# Fitting a nanobody to a winged helix-turn-helix domain

This site poses a problem of mixed chemistry: exposed aromatic and aliphatic side chains lie among acidic and basic ones. A binder has to cover the greasy patches without burying a charge that has no partner. The target is a winged helix-turn-helix domain-containing protein from Clostridia, and the binder is a 117-residue nanobody.

Target sequence: MAEIEERTLPLEKIECADLKILLPEKMIYRNGQEIPLNRHEFDTLVYLARHPGWVQSKEQIYEAVWTEEVADYENAVMWCISQLRKKLEPDPDRLQYIHTVKGVGYKFENRSEE

Starting nanobody: QVQLAESGGGLVQPGGSLRLSCSASGGSRFINTMGWYRQAPGKQRELVASIFRIGNSKTNYADSVKGRFTISRDNVEKRVYLEMNNLKPEDTAVYYCNAEVIADNYWGQGTQVTVSS

Here is the predicted structure of the unmutated complex.
């Protein structure tokens, strides 16, 4: 088959280990099971996952994800990350996807913490 | 809610140059990726070039335009540019600006580029 490999649409999904993120549908699955996320959680996940391995500060996440002003944005981001981990991480004591870089911020990277 | 405005299209002879510009307004504070797609009559829309917001401004190009087209981005003014050099008749298409904001996609109305002897 002579098929030209051309991309006709923007990025539609992100797949990483057992996670599958469908961008237009705004859905995420872990091992085929849908994980319900609210808007901030989903957008935070996508923001981090589009740049795997890059550390994003709380301020960077806030500016990218929140469209409104929040008085205590650091707590809003921390709560959002906490909820995202609770829903996404297979083992809350051994984070696999969303990691903290102490004093700097958060990153998405497929590796187990030891 | 993000609005995109393209400019810079037109009629040019083979070997000529054009510079496309696209500005973003009215939307989210951050645009993750901006880019250009094109669609020729009877063909599917295809990626031409894209550029990320990150500090090192990673770019992607279609093989057919590598070395001839250059994408650049002005994050302060929320603009993206496409410098098109050594244009060929096969570059004739409607060029669309695209913005990716997290998981959402926004498109401009398109600007015609015609390369004809």
């Amino acid at each position: 088959m002579a098929e030209i490999e051309e991309r006709t649409l923007p990025l539609e999904k992100i797949e990483c280990a057992d996670l599958k993120i469908l961008l237009p549908e705004k859905m995420i699955y872990r091992n085929g099971q849908e994980i319900p996320l609210n808007r901030h959680e989903f957008d935070t996940l996508v923001y981090l996952a589009r740049h795997p391995g890059w550390v994003q500060s709380k301020e960077q996440i806030y500016e990218a994800v929140w469209t409104e002003e929040v008085a205590d944005y650091e707590n809003a981001v921390m709560w959002c990350i906490s909820q995202l981990r609770k829903k996404l991480e297979p083992d809350p004591d051994r984070l696999q996807y969303i990691h903290t870089v102490k004093g700097v911020g958060y990153k998405f990277e497929n590796r187990s913490e030891e | 809610q993000v609005q995109l405005a393209e400019s810079g299209g037109g009629l040019v002879q083979p070997g000529g140059s054009l510079r496309l510009s696209c500005s973003a307004s009215g939307g989210s504070r951050f645009i993750n990726t901006m880019g250009w797609y094109r669609q020729a009559p009877g063909k599917q829309r295809e990626l031409v070039a894209s550029i990320f917001r990150i500090g090192n401004s990673k770019t992607n190009y279609a093989d057919s335009v590598k070395g001839r087209f250059t994408i650049s981005r002005d994050n302060v003014e929320k603009r993206v540019y496409l410098e098109m050099n050594n244009l060929k008749p096969e570059d004739t298409a409607v060029y669309y600006c695209n913005a990716e904001v997290i998981a959402d996609n926004y498109w401009g109305q398109g600007t015609q580029v015609t390369v004809s002897s």

Nothing here is measured: structures and outcomes alike are computed predictions.

In the starting model, the binder's CDR1 rests on target E63 and A64, and CDR2 on target H51 and W54. CDR3 lies against the target helix bearing D43, V46 and Y47, and forms salt bridges to target R50 and K26. The framework covers target L9 and P10.

## I54→Y

Binder I54, in CDR2, leans on target W54. With tyrosine there, predicted binding improves relative to the start. Y54 lies against target Q60 and hydrogen-bonds to target E63, while binder F52 picks up target Y47. The longer, hydroxyl-tipped side chain probably suits this polar stretch of helix. The mutant becomes the running best.

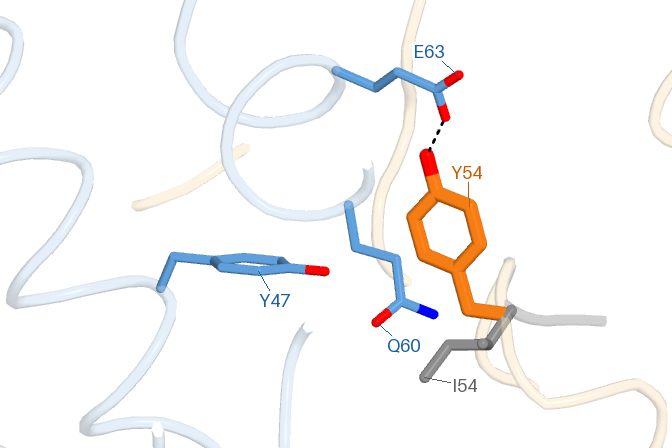
I54→Y, with the old side chain gray, the new one orange, and target Y47, Q60 and E63 blue. The close-ups each come from a single predicted structure, whose polar contacts are dashed; a bond that most other predictions lack is treated as absent in the text.

## S57→G

Binder S57, also in CDR2, has no consistent partner on the target. Glycine is predicted to be unfavorable, and the mutant finds no reliable docking position. Contacts don't explain this, though glycine may loosen the loop.

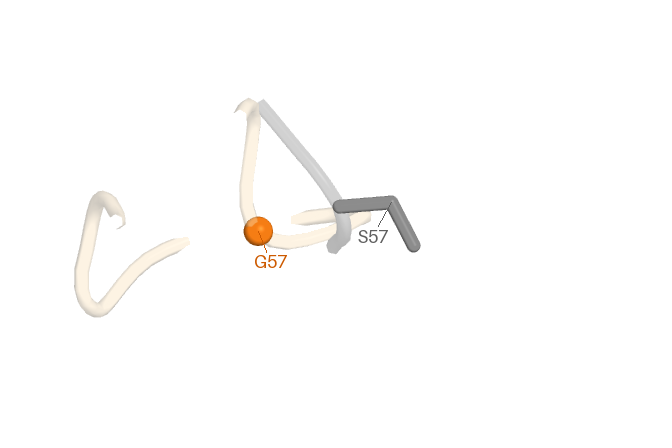
S57→G, overlaid on the earlier pose, with no target residue near enough to draw.

## Y54→N and K58→Q

Binder Y54 holds target Q60 and E63, and its CDR2 neighbor K58 touches target W54. When both swaps are introduced, the modelled complex is weaker. Q58 keeps its partner, but N54 makes no lasting contact, and packing against target Y47 and R50 is reduced. Asparagine is plausibly too short, though the two swaps cannot be separated.

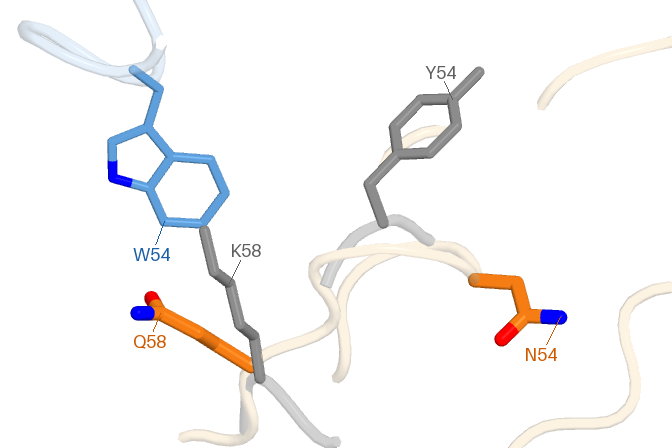
Y54→N and K58→Q beside target W54.

## Y54→R

Here binder Y54 alone changes, putting a positive charge in place of the ring that meets target Q60 and E63. The binder is now expected to bind less readily. Instead of pairing with the glutamate, R54 goes to target W54 and the backbone of target V55, and the binder shifts. An opposite charge nearby is apparently no substitute for the tyrosine's fit.

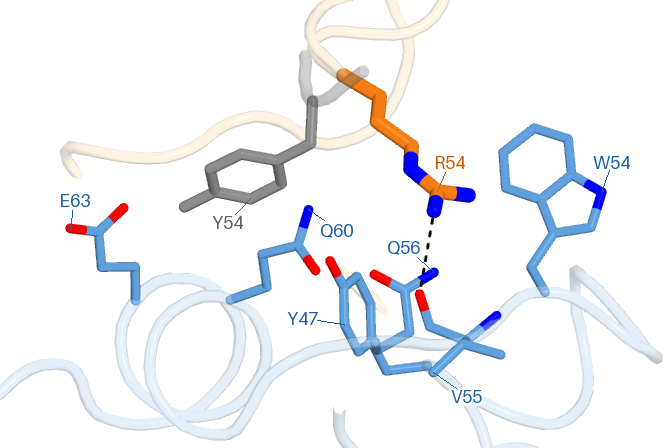
Y54→R among target Y47, W54, V55, Q56, Q60 and E63.

## T33→D

Binder T33, in CDR1, only grazes target H51. Upon the swap to aspartate, the complex is predicted to form about as readily. D33 gains a hydrogen bond to that histidine, perhaps just repaying the cost of stripping water from a carboxylate. The running best keeps threonine.

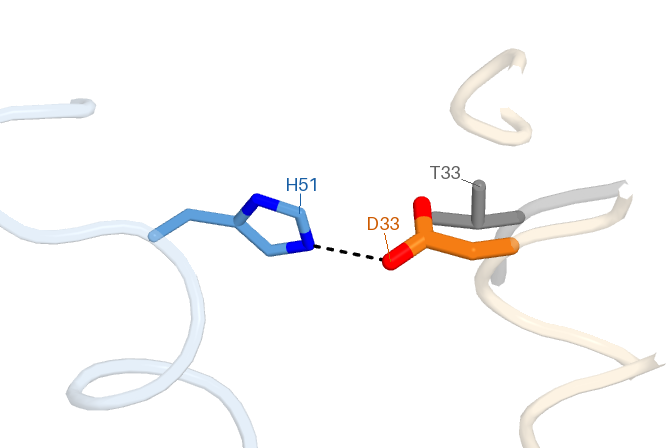
T33→D next to target H51.

## D104→S

Binder D104, in CDR3, forms a salt bridge with K26 on a target strand. Serine likely disfavors complex formation, by the prediction, and no convincing pose emerges. A short, neutral side chain cannot replace the ion pair, which may anchor this part of the loop.

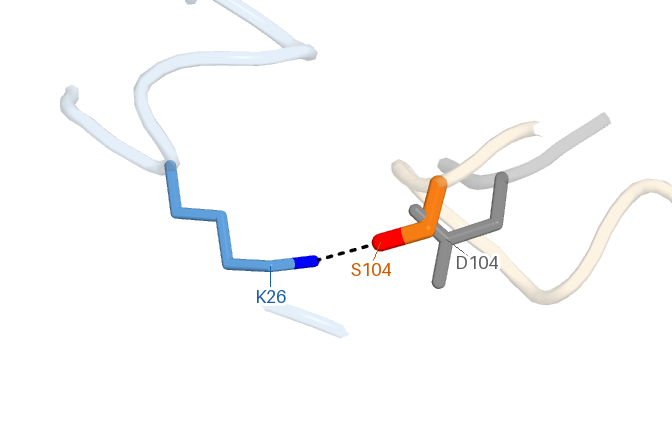
D104→S next to target K26.

## N105→D

Binder N105, in CDR3, sits against target P10. With aspartate, computed binding improves on the running best. D105 forms a salt bridge with target R50, joining binder E100 at that arginine. Hydrogen bonds also appear from binder T33 and E100 to target H51, and from binder K58 to the backbone of target V55. Adding charge with almost no change of shape probably seats the loop better. The swap is carried forward with Y54.

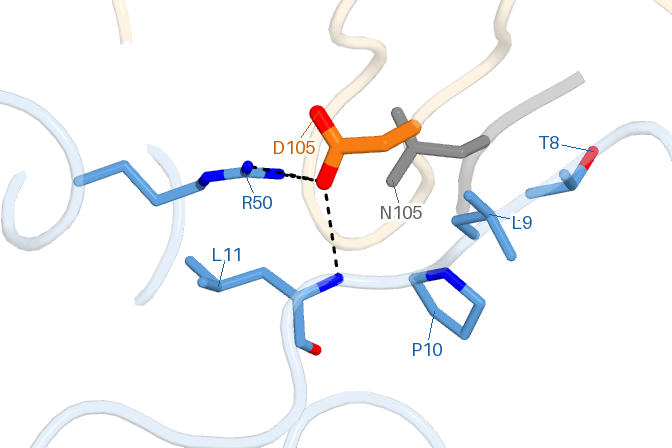
N105→D with target T8, L9, P10, L11 and R50.

## K58→Y and Y106→D

Binder K58 contacts target W54 and the V55 backbone, whereas binder Y106, in CDR3, has no stable target contact. The pair of swaps is predicted to be strongly unfavorable. Yet Y58 keeps both contacts, D106 stays uninvolved, and the only loss is a hydrogen bond from binder R29 to the backbone of target V65. That hardly explains so large a drop, and neither swap can be singled out.

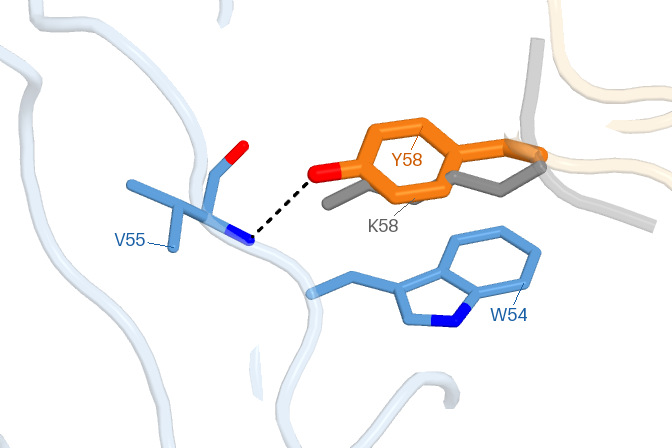
K58→Y beside target W54 and V55.

## F52→P and I102→L

Binder F52, in CDR2, touches target Y47, H51, W54 and Q56. Binder I102, in CDR3, touches target D43, V46, Y47 and A64, with a backbone hydrogen bond to target R50. When both are replaced, the predicted complex is tighter.

The binder shifts, leaving P52 against target W54 and L102 against target D43, with the backbone bond intact. Binder F30 gains target A64, while binder R29 lets go of target D43, V65 and T67. Since the new residues touch less, the benefit may lie in the overall seating, and neither earns the credit alone. Both enter the running best.

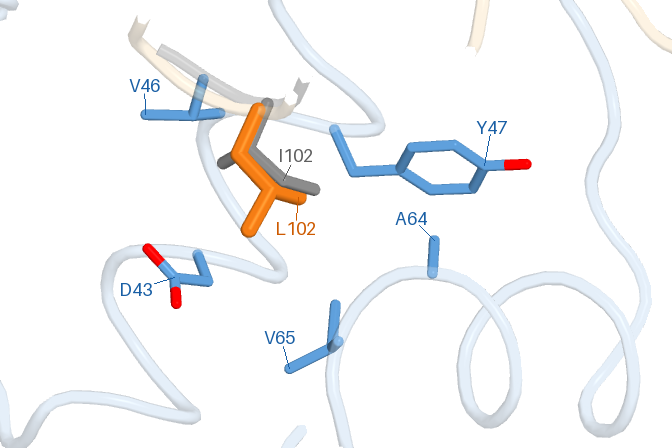
I102→L with target D43, V46, Y47, A64 and V65.

## E100→P and L102→N

Binder E100 pairs with target R50 and hydrogen-bonds to target H51, while binder L102 meets target D43 and R50. With these two CDR3 swaps, the binder is expected to bind far less readily, and it has no dependable pose. Proline removes a charge and constrains the backbone, and asparagine makes a greasy contact polar. Either could be responsible.

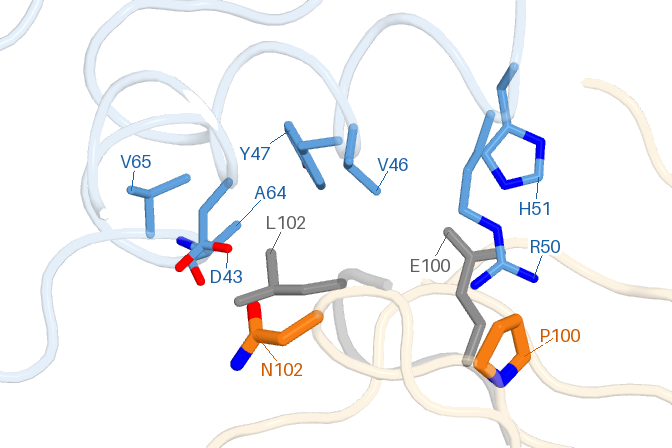
E100→P and L102→N, overlaid on the earlier pose near target D43, Y47, R50 and H51.

## T33→I

Binder T33 now both presses against target H51 and hydrogen-bonds to it. Upon the swap to isoleucine, the modelled complex forms about as readily. I33 loses the hydrogen bond but touches both target H51 and W54, seemingly an even trade. The running best is unchanged.

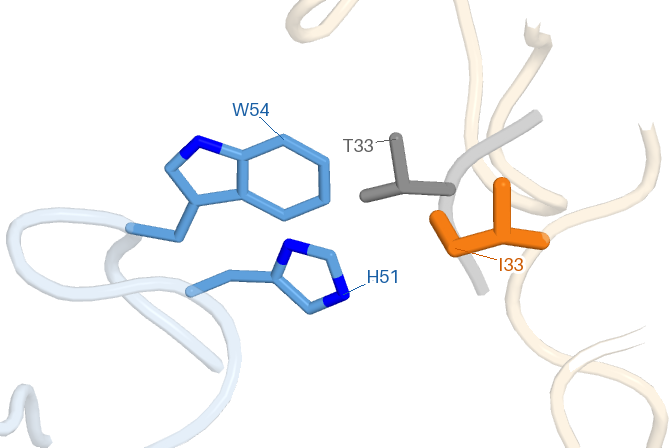
T33→I beside target H51 and W54.

## Y54→R alongside P52, L102 and D105

Binder Y54 still engages target Q60 and E63 in the shifted pose. In this setting, arginine is predicted to disfavor complex formation strongly. This time no credible arrangement appears at all, which suggests that the reseated binder depends even more on its tyrosine.

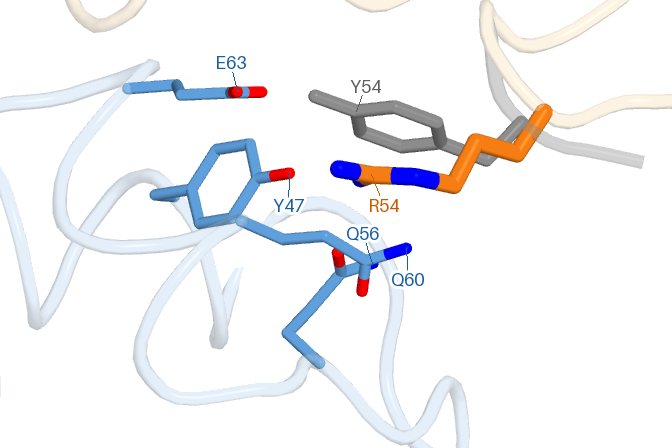
Y54→R, overlaid on the earlier pose with target Y47, Q56, Q60 and E63.

## F30→W

Binder F30, in CDR1, nestles among target Y47, E63 and A64. With tryptophan, predicted binding is much weaker than for the running best. W30 retains only target E63, and binder R29 returns to target D43, V65 and T67. The larger ring probably cannot settle where the phenyl ring does.

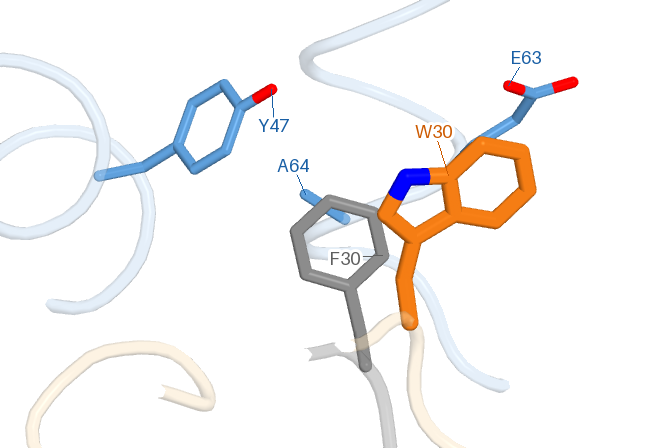
F30→W with target Y47, E63 and A64.

## P52→R and K58→R

Binder P52 rests on target W54, which binder K58 now merely brushes. Arginine at both positions is computed to be highly unfavorable, and no well-defined complex results. A long, charged side chain may not fit in the proline's place, although the swap at binder position 58 could contribute too.

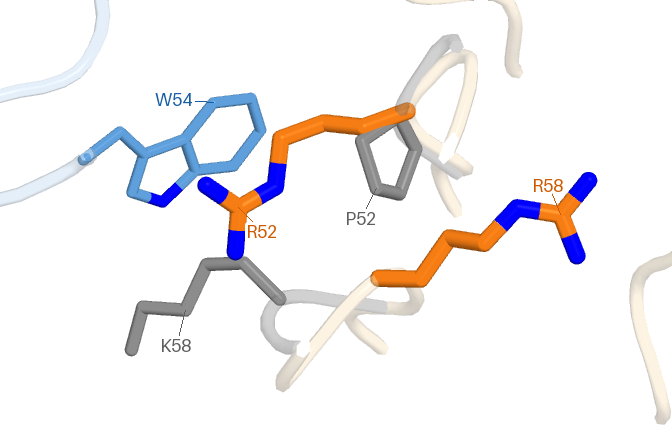
P52→R and K58→R, overlaid on the earlier pose beside target W54.

## F30→E

This swap puts an acid in place of the binder ring that touches target Y47, E63 and A64. When it is introduced, the modelled complex is far weaker. E30 keeps only target E63, binder T33 loses its packing against target H51, and binder R29 again resumes its old contacts. Repulsion between the glutamates may hurt, but neutral tryptophan loses the same partners, so the likelier shared cause is lost packing against target Y47 and A64.

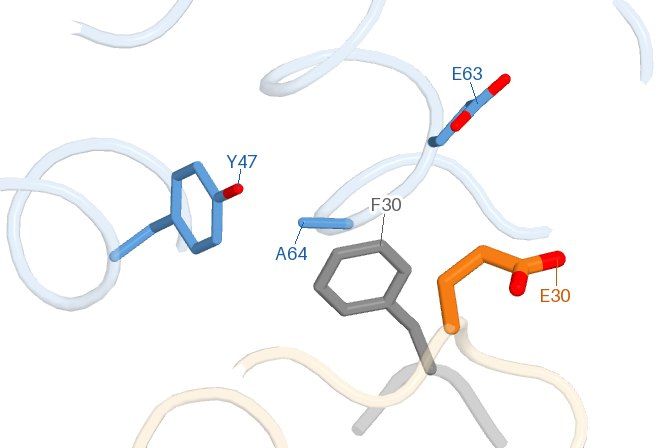
F30→E with target Y47, E63 and A64.

## T33→S

Binder T33 contacts target H51, and serine keeps its hydroxyl while dropping its methyl group. The binder is now predicted to bind far less readily. S33 has no persistent contact, and new packing by binder R29 on target T67 and binder L102 on target Y47 does not compensate. Serine is probably too small to hold its place against the histidine.

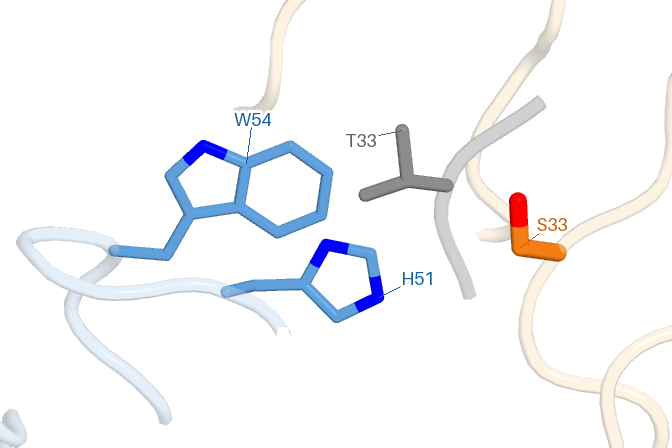
T33→S near target H51 and W54.

## T33→V

Valine keeps the branched shape of binder T33 but replaces the hydroxyl, next to target H51, with a methyl. Upon this swap, the complex is predicted to form more readily. V33 lies against both target H51 and W54, and the mutant becomes the running best.

Fit seems to matter more here than hydrogen bonding. Serine loses the histidine, while aspartate, in an earlier background, bonds to it without benefit. Isoleucine reaches the same rings as valine, but its extra bulk may cancel the gain.

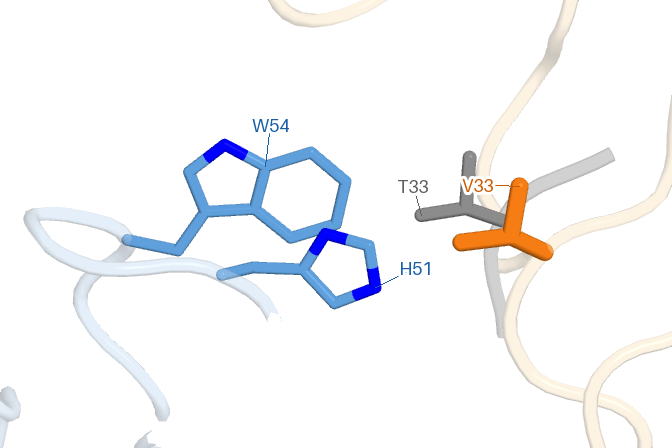
T33→V beside target H51 and W54.

## What this target wants from a binder

The overall best design carries T33→V, F52→P, I54→Y, I102→L and N105→D. It is predicted to bind far better than the start, with a confidently modelled interface.

Final nanobody: QVQLAESGGGLVQPGGSLRLSCSASGGSRFINVMGWYRQAPGKQRELVASIPRYGNSKTNYADSVKGRFTISRDNVEKRVYLEMNNLKPEDTAVYYCNAEVLADDYWGQGTQVTVSS

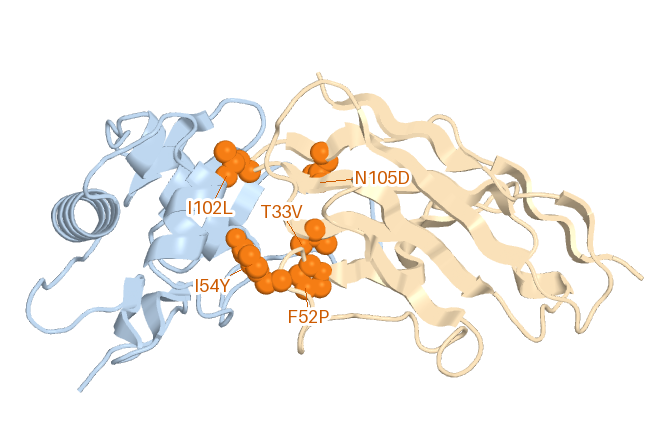
The final complex, with the target pale blue, the binder pale orange, and side chains that differ from the start as orange spheres.

The predictions favor an acidic CDR3 facing the target's basic residues: binder E100 and D105 around target R50, and binder D104 at target K26. Nonpolar contacts flank these pairs, with binder L102 on target D43 and Y47 in the final model. Binder A103 on target L23 and binder W107 on target P10 complete that surface, though neither is varied.

In the other loops, the predictions favor closely sized side chains. Binder position 30 suits phenylalanine against target Y47 and A64, position 33 suits valine against target H51 and W54, and position 54 suits a tyrosine reaching target Q60 and E63. Binder P52, on target W54, is supported only in combination with L102.

They argue against enlarging or charging binder F30, shrinking position 33 to serine, replacing Y54 with arginine, removing the charge of D104, or putting glycine at 57. Across this site, a side chain that fits its neighbors is a better guide to predicted binding than one that simply adds contacts.